Engineer: The target is a type 12 methyltransferase from the Terrabacteria group, possibly just one domain of it: MDHADHVRLLRDGVPTEPGVWADLGSGTGAFTLALADLLGPGATIYSVDRDADALRRQERAMQARFPTTTLHLLVADFTRPLPLPQLDGIVMANSLHFVRDKEPVLRLIRGYLRPGGRLLLVEYDTDHGNRWVPYPLSYDTWEFLAARAGFTATRLLAVHPSRYFHRIYSAASERGEDSARPS

The starting design is a 73-residue minibinder: STAERVMRLMRSSGNRREQRRIAREAMATSGADQRAVLRRIVRAAGVSPGRADELVGQLDEADVVDLLEFAAE

How does it sit?

Analyst: All structures here are computed, and each mutation's effect is inferred from predictions rather than measured. The binder's fifth helix lies against target loops, with binder V65 and L68 on target W132, and binder D66, E69 and F70 on target Y164. Binder Q34 also meets W132, while binder D60 and D63 hold the target's N-terminus.

Engineer: What happens with A26V and D60S? Binder A26 grazes target R131 and W132, and D60 rests on target M1 and hydrogen-bonds to H6.

Analyst: The variant ranks far worse, and the start is kept. No reliable placement emerges. Serine may be too short to hold target H6, but the valine could also be responsible.

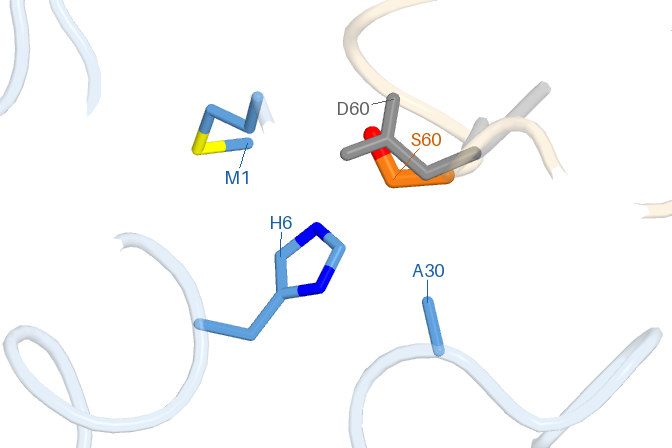
D60S beside target M1, H6 and A30, with the old side chain gray, the new one orange and target residues blue. In every panel, a dashed line is a polar contact in that particular model; the description keeps to bonds found in a majority of the models.

Engineer: And T29R? Binder T29 hydrogen-bonds to target R131 through its backbone.

Analyst: It is predicted to be neutral and is not adopted. The arginine keeps that bond, and binder A26 adds another to R131. A backbone contact probably depends little on the side chain.

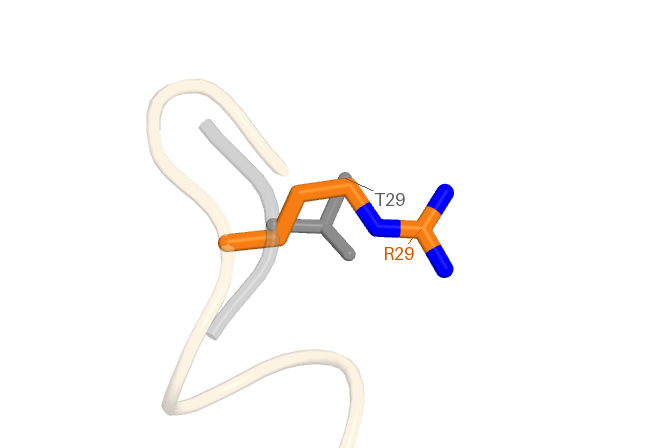
T29R, with no target residue near enough to draw.

Engineer: What about A32Q, D63E and L68F? Binder A32 brushes target R131, D63 bonds to target M1's backbone, and L68 leans on target W132.

Analyst: Predicted affinity falls sharply, so all are dropped. The binder has no dependable pose. Each side chain grows, making crowding plausible, though none can be singled out.

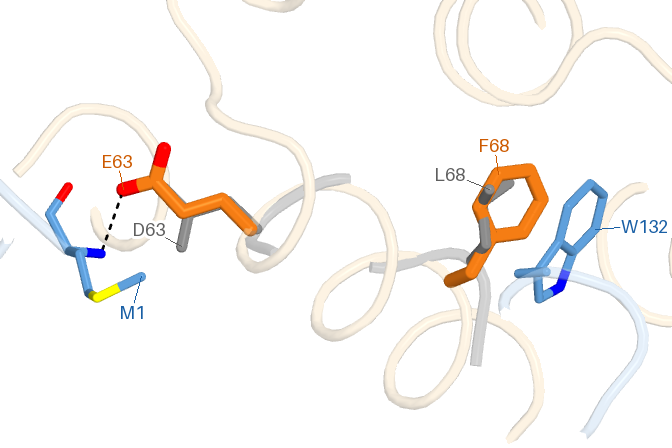
D63E and L68F with target M1 and W132.

Engineer: Binder Q34 lies against target W132 and hydrogen-bonds to its backbone. What does Q34N do?

Analyst: It ranks far better and becomes the best design so far. Asparagine keeps both interactions. The backbones of binder A26 and A32 now bond to target R131, and binder D60 to target M1's backbone, although binder R11 loses its bond to target Y164. The amide, one carbon shorter, may let the binder settle closer.

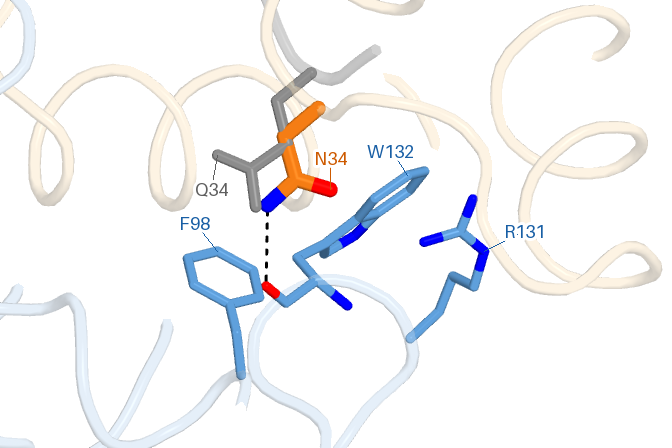
Q34N with target F98, R131 and W132.

Engineer: Suppose we add E61Q and E69L. Binder E61 touches target N94, while E69 now bonds to target N130 and W132 and packs against W132 and Y164.

Analyst: The ranking hardly moves, and neither is kept. Binder Q61 makes only glancing contacts. L69 gives up the hydrogen bonds but nestles among target W132, Y164 and F165, so hydrophobic packing may compensate.

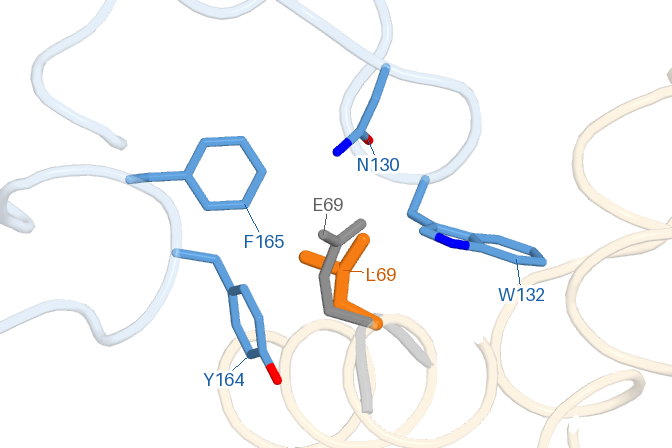
E69L with target N130, W132, Y164 and F165.

Engineer: How about N34D with E73N? Binder N34 holds target W132's backbone, and E73 only skims target Y164.

Analyst: The pair is predicted to be strongly deleterious and is discarded. Binder D34 still touches target W132 but loses the backbone bond, binder E69 loses its own bond to W132, and N73 makes no lasting contact. Aspartate lacks the amide's hydrogen-bond donor, a likely cause, though it is not tested alone.

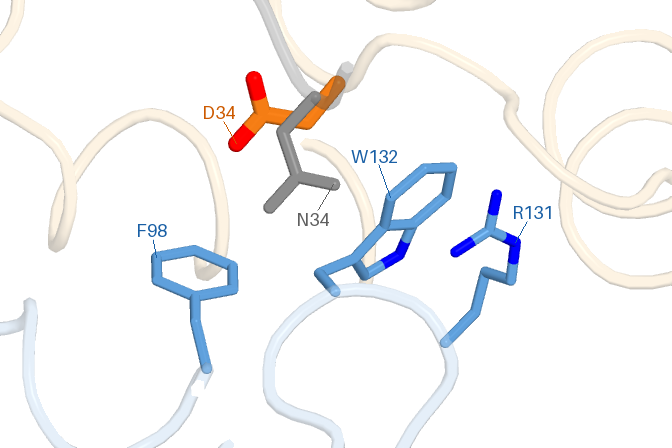
N34D with target F98, R131 and W132.

Engineer: And N34Y, D66N and L68S? Binder N34 and L68 both contact target W132, and D66 bonds to target S162 and Y164's backbone.

Analyst: This variant is predicted to bind far worse, with no trustworthy pose, so Q34N alone stays. Tyrosine may be too bulky, serine offers little to a tryptophan ring, and asparagine removes a charge near target R163. Any could matter.

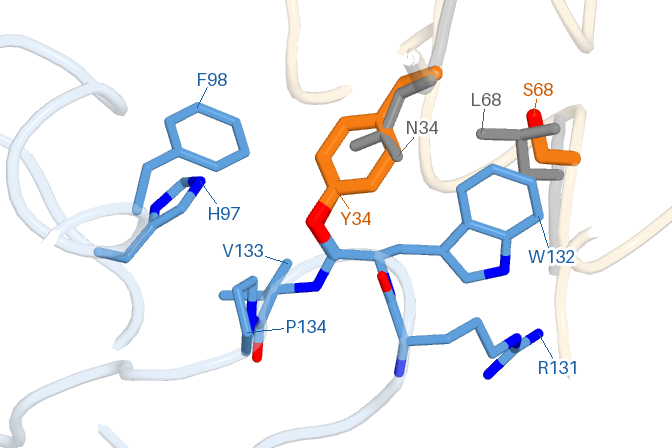
N34Y and L68S with target H97, F98, R131, W132, V133 and P134.

Engineer: What does E69D do by itself, given the glutamate's bonds to target N130 and W132?

Analyst: It ranks worse and is set aside. Aspartate still bonds to target W132 and touches Y164, but loses the N130 bond and the packing on W132. Binder D66 also releases target Y164's backbone. Perhaps a short, charged side chain replaces neither glutamate's reach nor leucine's packing.

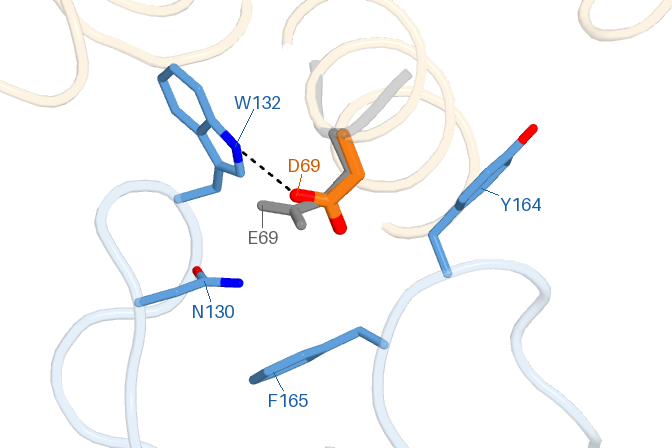
E69D with target N130, W132, Y164 and F165.

Engineer: What about D60L with E69Q? Binder D60 bonds to target M1 and H6, and E69 to target N130 and W132.

Analyst: Predicted affinity drops steeply, and the best design so far stands. The complex cannot be modelled with confidence. Leucine's side chain cannot hydrogen-bond, which makes D60L suspect, but the glutamine is not cleared.

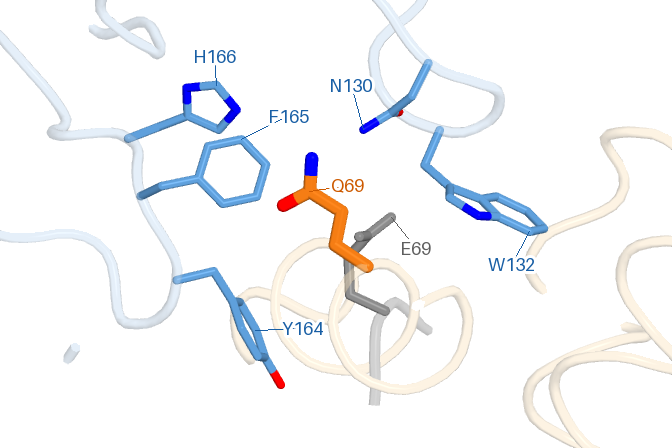
E69Q with target N130, W132, Y164, F165 and H166.

Engineer: Take V6L, E69L and A72E together. Binder V6 and A72 have no consistent target contact, and E69 still bridges target N130 and W132.

Analyst: They are predicted to be beneficial, and all join Q34N in the best design so far. Binder L69 again packs among the target's aromatics, while E72 lies against target W132 and hydrogen-bonds to it. L6 stays off the interface. E72 may replace the bond that position 69 surrenders, though no variant isolates it.

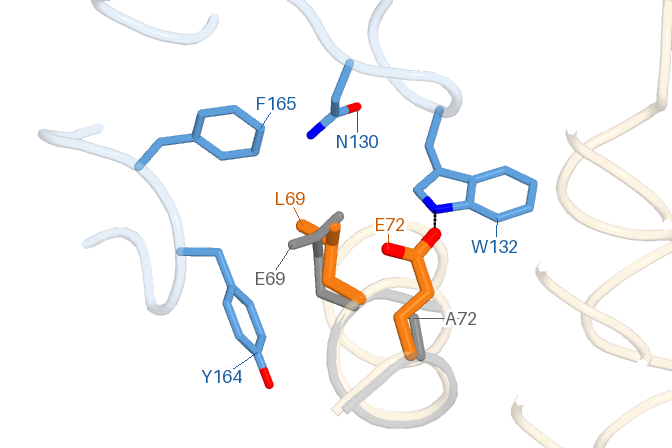
E69L and A72E with target N130, W132, Y164 and F165.

Engineer: And R35T with D60M? Binder R35 just reaches target T28, and D60 retains its bonds to target M1 and H6.

Analyst: That ranks far worse, lacks a credible pose and is not kept. Every replacement of binder D60 has now fared badly, suggesting its carboxylate matters, although each came with another mutation.

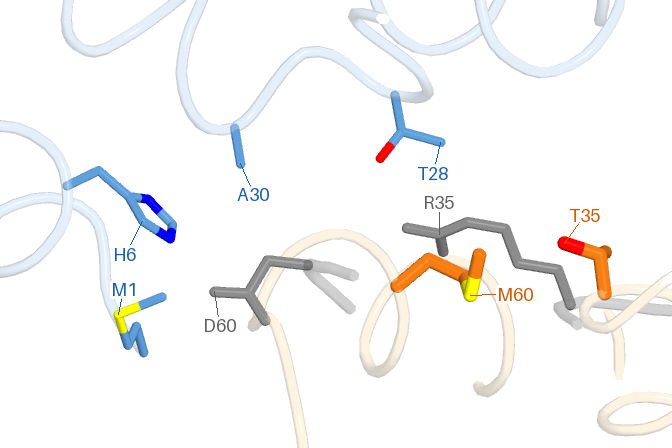
D60M and R35T laid onto the earlier design's pose, with target M1, H6, T28 and A30.

Engineer: What of M27D, G57Q and L59T? Binder M27 rests on target R131, G57 brushes target T28 and R57, and L59 brushes T28.

Analyst: Predicted binding is about the same, so none is carried forward. Binder Q57 packs against target T28 and R57 and bonds to the latter, while binder D27 and T59 lose contact. Gains and losses may cancel, or these contacts may matter little.

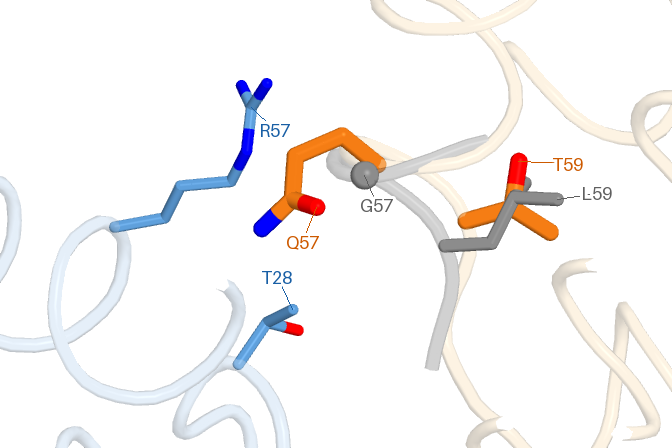
G57Q and L59T with target T28 and R57.

Engineer: Binder V65 sits against target W132 and V133. How does V65F fare?

Analyst: It is predicted to bind much worse, and valine stays. The ring keeps those neighbours and adds target Y124, N130 and F165. Binder E54 gains a salt bridge to target R57, but binder F70 loses its backbone bond to target Y164. The extra contacts do not explain the fall; the ring may overfill the space and shift the helix.

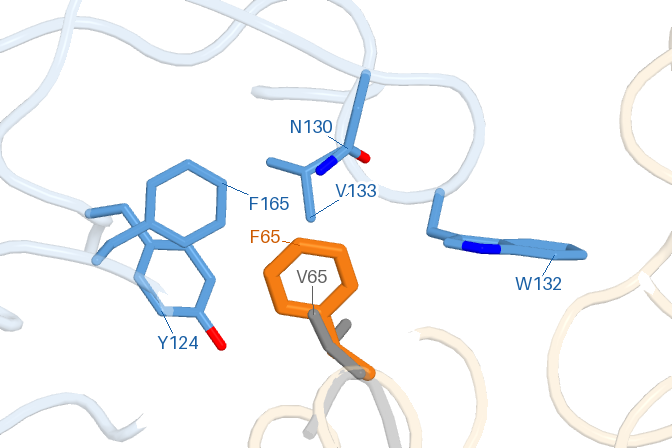
V65F with target Y124, N130, W132, V133 and F165.

Engineer: What about G31A and L69N? Binder G31 grazes target R131, and L69 lies among target W132, Y164 and F165.

Analyst: Predicted affinity rises, and both enter the best design so far. Binder A31 packs against target F98, and N69 restores a bond to target N130 while still touching Y164. Alanine may also steady its helix, and a neutral amide may suit position 69 better than aspartate. The credit cannot be divided.

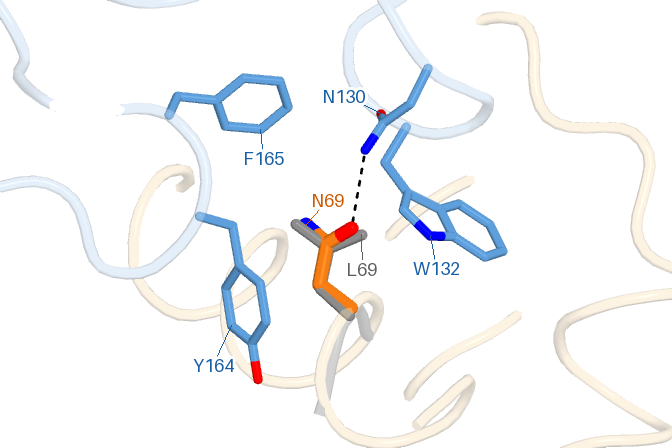
L69N with target N130, W132, Y164 and F165.

Engineer: And E54T, where binder E54 only skims target R57?

Analyst: The ranking is essentially unchanged, so glutamate stays. Threonine makes the same faint contact, suggesting this position contributes little.

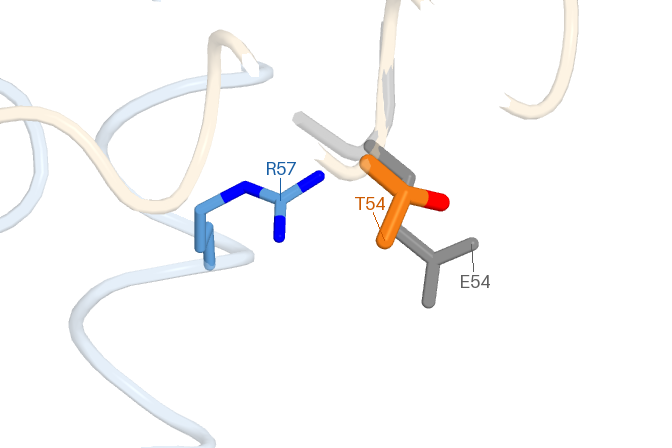
E54T with target R57.

Engineer: Which design is best overall?

Analyst: The one carrying V6L, G31A, Q34N, E69N and A72E, which ranks far better than the start and has a confidently predicted interface: STAERLMRLMRSSGNRREQRRIAREAMATSAADNRAVLRRIVRAAGVSPGRADELVGQLDEADVVDLLNFAEE

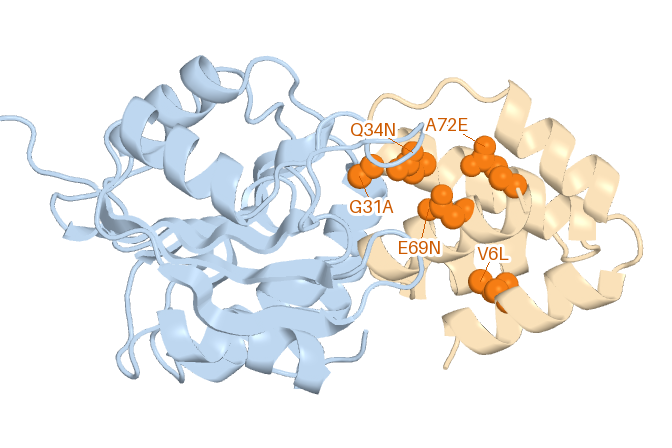
The whole final complex, with the target pale blue, the binder pale orange and the side chains that differ from the start as orange spheres.

Engineer: So what does this target want from a binder?

Analyst: The predictions favor surrounding target W132, with binder asparagine 34 bonding to its backbone, leucine 68 packing on it and glutamate 72 bonding to it while forming a salt bridge with target R131. Asparagine 34 is the clearest single gain. They also favor compact hydrophobic side chains nearby, binder alanine 31 on target F98 and valine 65 on target V133. Binder position 69 accepts glutamate, leucine or asparagine beside target Y164, with binder D66 and E73 also on that tyrosine. Binder D60 and D63 appear worth keeping at the target's N-terminus.

The predictions disfavor phenylalanine at binder position 65 and aspartate at 69. With less certainty, since other mutations came along, they also argue against aspartate or tyrosine at 34 and against replacing D60 or L68.